Designing a nanobody against a DUF1905 domain protein

The target was a protein containing DUF1905, a domain of unknown function, and the sequence used may be only one domain of it: MENKEAEIKRNVFEFQAVIEAVPDKGGAYVRYPGDIRKELGKGRVKVEVTFDGEPYLGSIVNMGVKNEDGSVCYIIGIRKDIRSKIGKQPGDMVFVKVKEFIK

The binder was a nanobody of 122 residues, which started as: QVQLQESGGGLVQAGDSLRLSCTTSGSTVDFAIMGWFRQAPGEEREFGASIFSDGSTNYADSVKGRFTISRDNAKNTVYLQMNSLKAEDTAVYYCAALAYIGGDPGGDNIYWGQGTQVTVSS

Predicted complex (target, then binder):
């Protein structure tokens, strides 16, 4: 780890996700494809995120959503004002870039 | 501004039941997911239960069958009915909510209460 190559722990994760809604008037979120318990030893982490390039300070959190195999599916909430700015709604695909927010 | 206010914590004996409440105040924000988390001394906050606006529920394995989450949208309140309490249920219980209505710019979409202590003695 003495090489000039940057430390990987501050890498930006990039993925595509479908914006999901909880019923008609519910909020919206995207599924996080990783496992922050294994990655960071935490069940919740603050993140700097962009949705289609729109910046947002959010959290990766367990809210009881499950993967197909029954394991914890962590989520990132996406506020209505962000959805409005990018012109997207539940059911649409969004580009997500995320990294841990460290003050 | 949105605030979540827990109540109903206290000291009980193993085998007792306890009902926690969490009421939102400060605005007419509809929450997509409401839930309860807990934190025992020296541990990190862990998921307990959640309820979607359509009434569907999720539970951590450690509480499934003993705890029941419900919500009363007319009262902006979520409840956690805790039955057959055990010493390992001793924790600070936090209400959490994922909002879908745009609020403060640049803020997180998740709101947290201040917590209510539940202590189960043997």

Numbering runs sequentially along each chain, not by an antibody scheme. All structures were computed rather than measured, and every verdict on binding is a prediction from a modeled interface.

The site spread across several strands of the target and the neighboring loops and helices. It mixed nonpolar residues such as V22, V61 and M63 with basic ones such as K25, R44, K46 and R79. The starting nanobody met it with all three CDR loops and part of its framework. Each design made one swap in the working design, the best so far, and was compared with it.

The first swap, G102P in CDR3, was predicted to weaken binding. The glycine had only grazed the target's K80 and D81, and with proline the complex could not be modeled reliably. Proline may have restricted a bend that the loop needed. The starting sequence remained the working design.

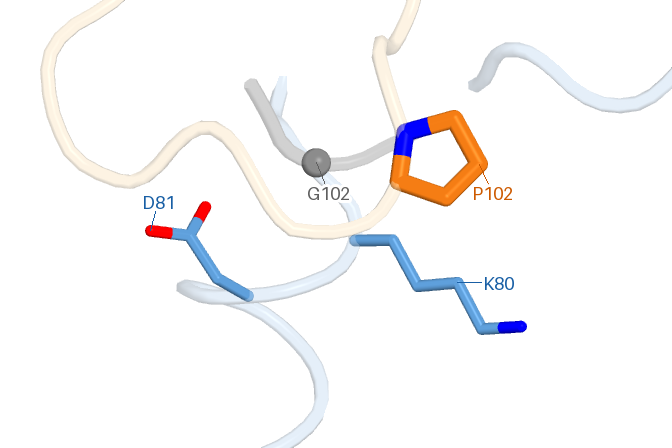
G102P near the target's K80 and D81, with the old side chain gray, the new one orange and target residues blue. The close-ups each come from a single predicted structure, whose polar contacts are dashed; a bond that most other predictions lack is treated as absent in the text.

N109D, also in CDR3, was predicted to strengthen binding. The asparagine had rested against the target's Y56, G77 and R79, with a backbone hydrogen bond to Y56. Aspartate instead formed a salt bridge with the target's K46, lay against G58 and S59, and hydrogen bonded to both the backbone and side chain of S59. A carboxylate plausibly suited this spot because it had a positive charge and hydrogen bond donors within reach. Elsewhere, the binder's L98 and I101 gained contact with the target's M63 and K25, respectively, while the binder's Y100 left G26 and G27 and its G107 lost a bond to R79. This became the working design.

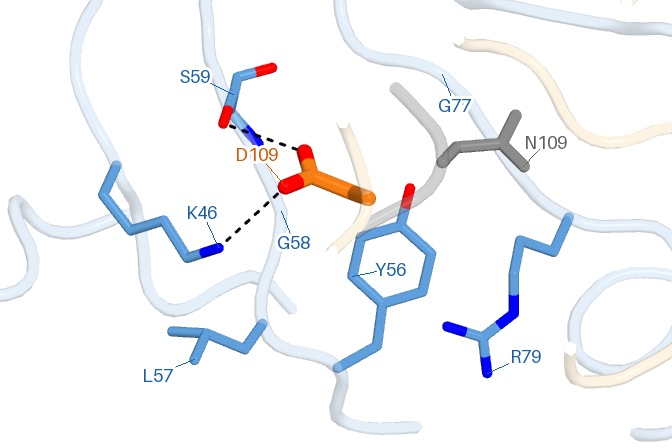
N109D with the target's K46, Y56, L57, G58, S59, G77 and R79.

With G106Y in CDR3, predicted binding was essentially unchanged. Neither glycine nor tyrosine held a lasting contact with the target, so the ring apparently added bulk without finding a partner. The binder's Y100 picked up the target's G27 and K80, while the binder's I101 lost the target's K25. The swap was not kept.

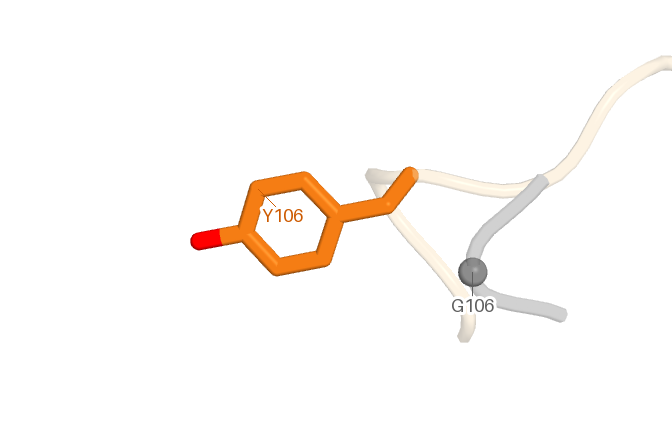
G106Y, with no target residue close enough to be drawn.

G102P, now made alongside D109, was again predicted to diminish binding. Glycine had just brushed the target's K80, whereas proline settled against D81. The binder's Y100 gained the target's G27, but its F52 and I101 lost the target's V65 and K25. Both proline designs were consistent with a loop that needed flexibility here, and glycine stayed.

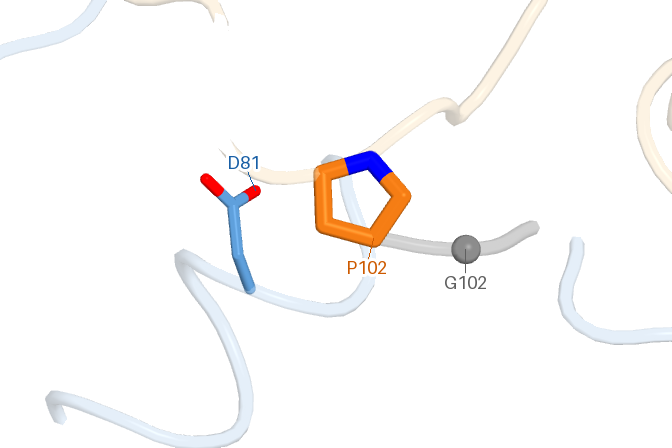
G102P beside the target's D81, with the old binder laid onto the new pose.

D108W in CDR3 was predicted to weaken binding sharply. In the working design, this aspartate also formed a salt bridge with the target's K46, and the tryptophan variant had no dependable pose. Lost charge pairing or the bulk of the ring could have been responsible, but this design could not separate the two. The aspartate was retained.

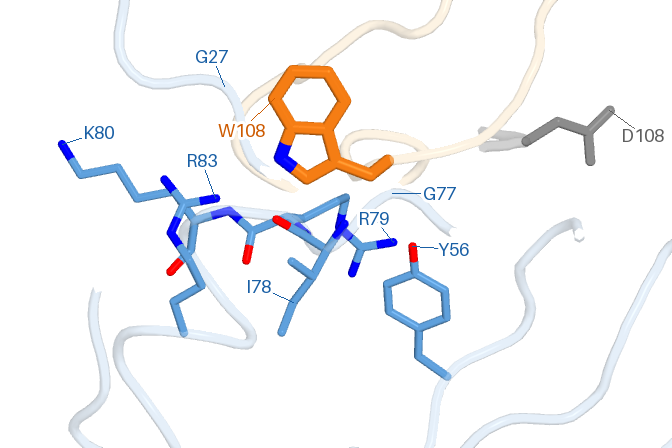
D108W laid onto the earlier design's pose, with the target's G27, Y56, G77, I78, R79, K80 and R83.

In CDR2, F52L was predicted to diminish binding. The phenylalanine ring had lain against the target's V22 and V65, while leucine kept no consistent contact. Although also hydrophobic, leucine probably lacked the reach and broad face to cover both valines. The working design stood.

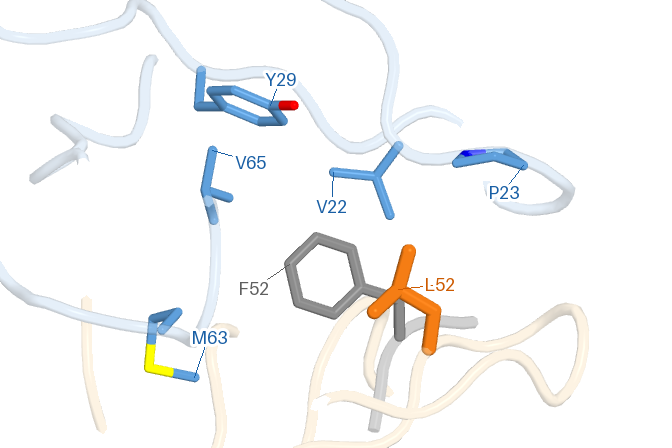
F52L with the target's V22, P23, Y29, M63 and V65.

Predicted binding also weakened with D54Y in CDR2. Aspartate had touched the target's P23, and tyrosine touched both P23 and V22, but the binder's I33 lost its own contact with V22. The ring may have displaced useful packing rather than added to it. The swap was dropped.

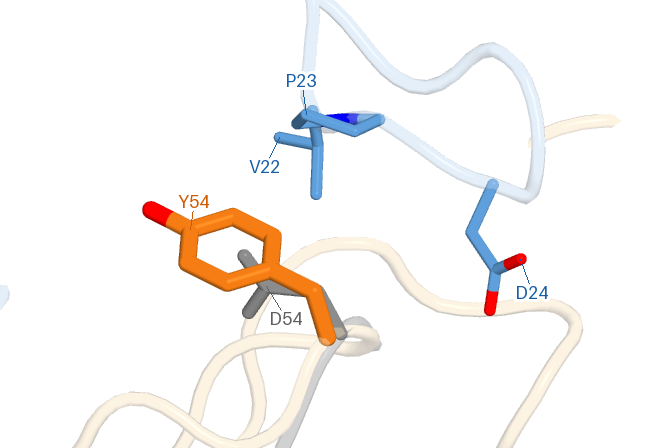
D54Y with the target's V22, P23 and D24.

D109L was predicted to diminish binding greatly. Leucine could supply neither the aspartate's salt bridge to the target's K46 nor its side-chain hydrogen bonds to S59, and no reliable pose emerged. Together with the earlier comparison against asparagine, this suggested that the position needed polarity and did best with a negative charge. D109 stayed.

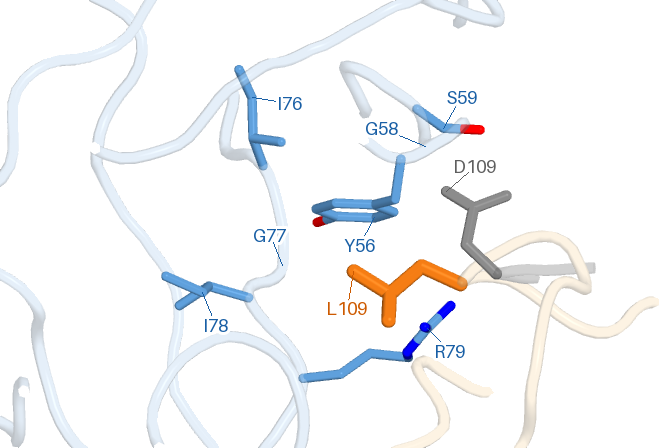
D109L with the target's Y56, G58, S59, I76, G77, I78 and R79.

Next door, I110N was predicted to weaken binding severely. Isoleucine had been seated against the target's S59 and V61, and the asparagine variant could not be placed with confidence. A polar amide was probably a poor substitute for hydrocarbon against that valine, so isoleucine was kept.

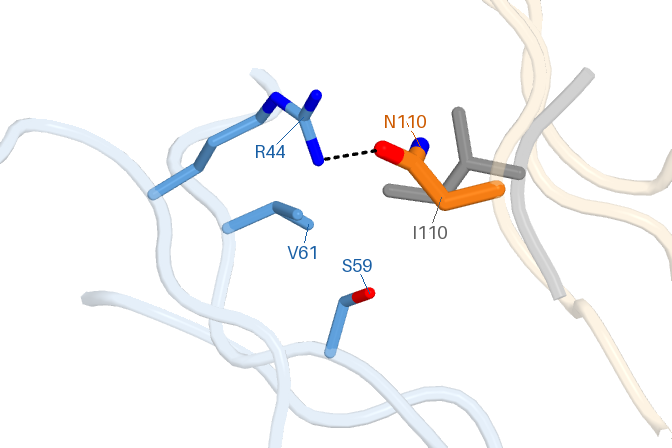
I110N with the target's R44, S59 and V61.

F52V was predicted to diminish binding steeply, more than leucine had. Where phenylalanine had spanned the target's V22 and V65, valine only skimmed V22. The binder's G107 regained its backbone hydrogen bond to the target's R79, which evidently did not compensate. The trend from phenylalanine to leucine to valine suggested that shrinking this side chain left nonpolar surface uncovered. The swap was discarded.

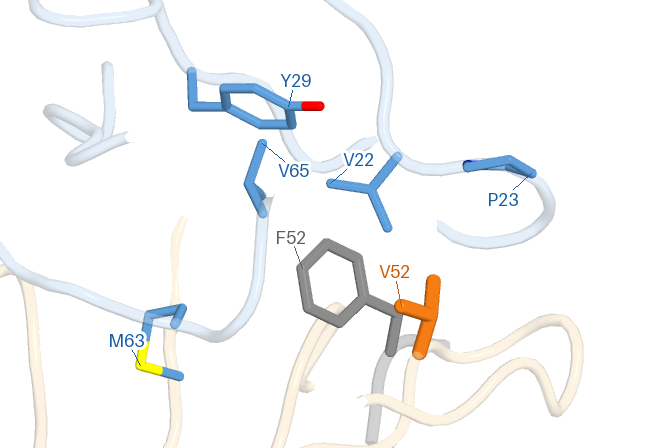
F52V with the target's V22, P23, Y29, M63 and V65.

D54G was predicted to boost binding. Aspartate had simply leaned on the target's P23, whereas glycine formed a hydrogen bond with it, backbone to backbone. Removing the side chain likely let CDR2 turn or approach so that the main chains could pair, which also fitted the poorer result with bulky tyrosine. The working design now carried N109D+D54G.

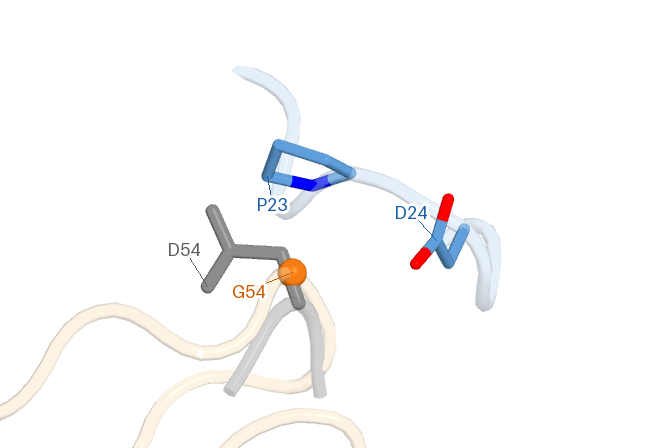
D54G with the target's P23 and D24.

I110L left predicted binding about level. Leucine sat against the target's S59 and V61 just as isoleucine had, while the binder's D109 traded its salt bridge with the target's K46 for packing and a hydrogen bond with Y56. Set beside the asparagine result, this implied that hydrophobic character mattered more here than exact branching. The working design kept isoleucine.

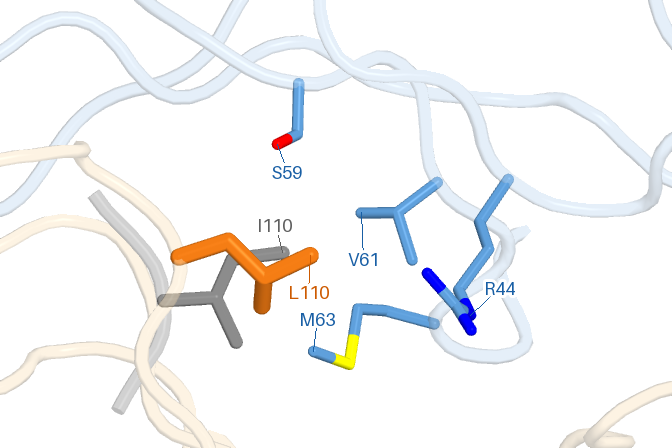
I110L with the target's R44, S59, V61 and M63.

Y100L in CDR3 was predicted to strengthen binding. In the working design, the tyrosine had no stable contact with the target. Leucine nestled against the target's G77, and its backbone hydrogen bonded to the backbone of K80 and to R83. The smaller nonpolar side chain probably fitted where the ring could not, bringing the main chain within bonding distance. The swap joined the working design.

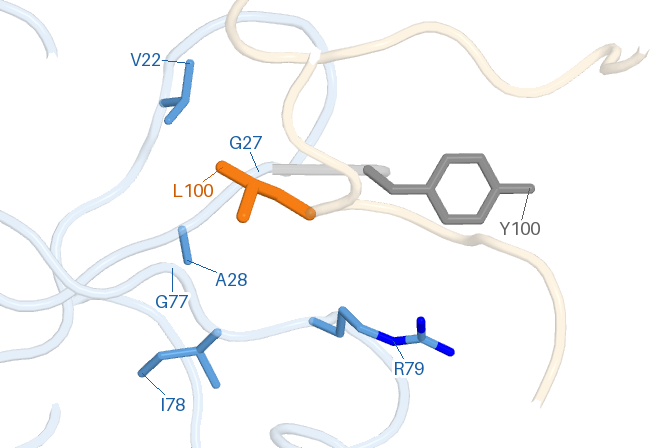
Y100L with the target's V22, G27, A28, G77, I78 and R79.

At the same position, L100D was predicted to weaken binding markedly. Aspartate formed a salt bridge with the target's R83 and touched G27, hydrogen bonding to its backbone. However, leucine's packing on G77 and its backbone bonds were gone, and the binder's I101 lost the target's K25. A new salt bridge apparently could not repay the loss of a snug nonpolar fit. Leucine stayed.

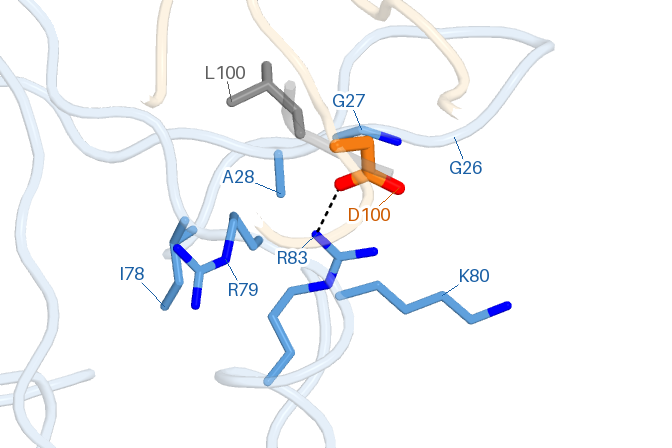
L100D with the target's G26, G27, A28, I78, R79, K80 and R83.

F52L, repeated in this working design, was once more predicted to diminish binding. Leucine reached the target's V22 this time, but not V65, whereas phenylalanine touched both. The preference for the larger ring thus seemed to persist after the other changes, and it was retained.

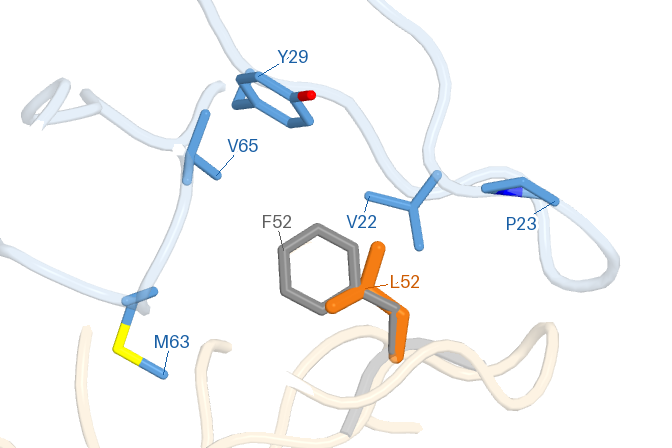
F52L with the target's V22, P23, Y29, M63 and V65.

S53L in CDR2 was predicted to weaken binding. Serine had hydrogen bonded to the backbone of the target's P23 while touching K25. Leucine kept only the K25 contact, and the binder's neighboring G54 lost its bond to P23 as well. The small hydroxyl side chain likely helped hold this turn against the target, and the swap was not adopted.

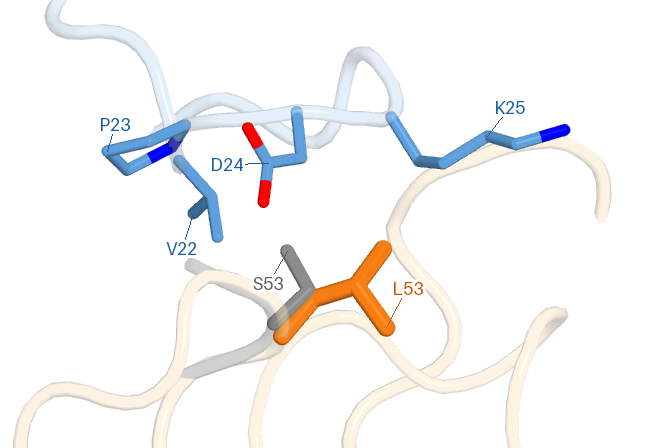
S53L with the target's V22, P23, D24 and K25.

The best design overall carried D54G+Y100L+N109D. It had a confidently modeled interface and was predicted to bind far more strongly than the start. Its sequence was: QVQLQESGGGLVQAGDSLRLSCTTSGSTVDFAIMGWFRQAPGEEREFGASIFSGGSTNYADSVKGRFTISRDNAKNTVYLQMNSLKAEDTAVYYCAALALIGGDPGGDDIYWGQGTQVTVSS

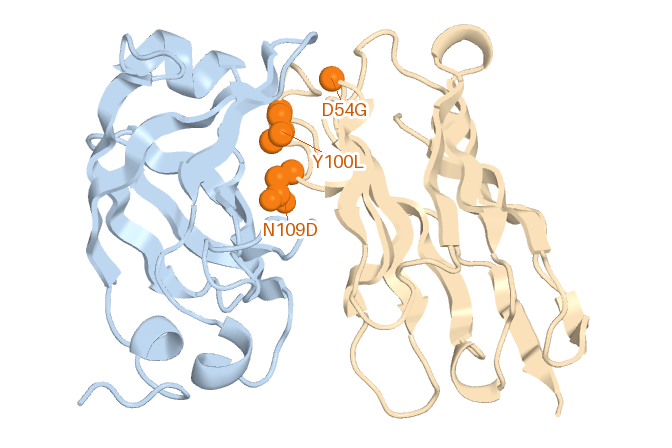
The whole final complex, with the target pale blue, the binder pale orange and the side chains that differ from the start as orange spheres.

Taken together, the predictions favored nonpolar side chains of the right size at three binder positions: a large ring at 52 spanning the target's V22 and V65, leucine at 100 against G77, and isoleucine or leucine at 110 against V61. They favored aspartate at binder position 109, facing the target's K46 and S59, and serine followed by glycine at 53 and 54, bonding to the backbone of the target's P23. The binder's I33, F37, F47 and L98 around the target's M63, and the salt bridges from its D30, E46 and D61 to the target's K25, R37 and K66, also supported the modeled interface, though no swap tested them.

The predictions argued against shrinking binder position 52, adding bulk at 53 or 54, and placing aspartate at 100, proline at 102, tryptophan at 108, leucine at 109 or asparagine at 110. Even on this basic surface, they favored an added negative charge only where it seemed to fit the local geometry, and not where it cost close packing and backbone hydrogen bonds.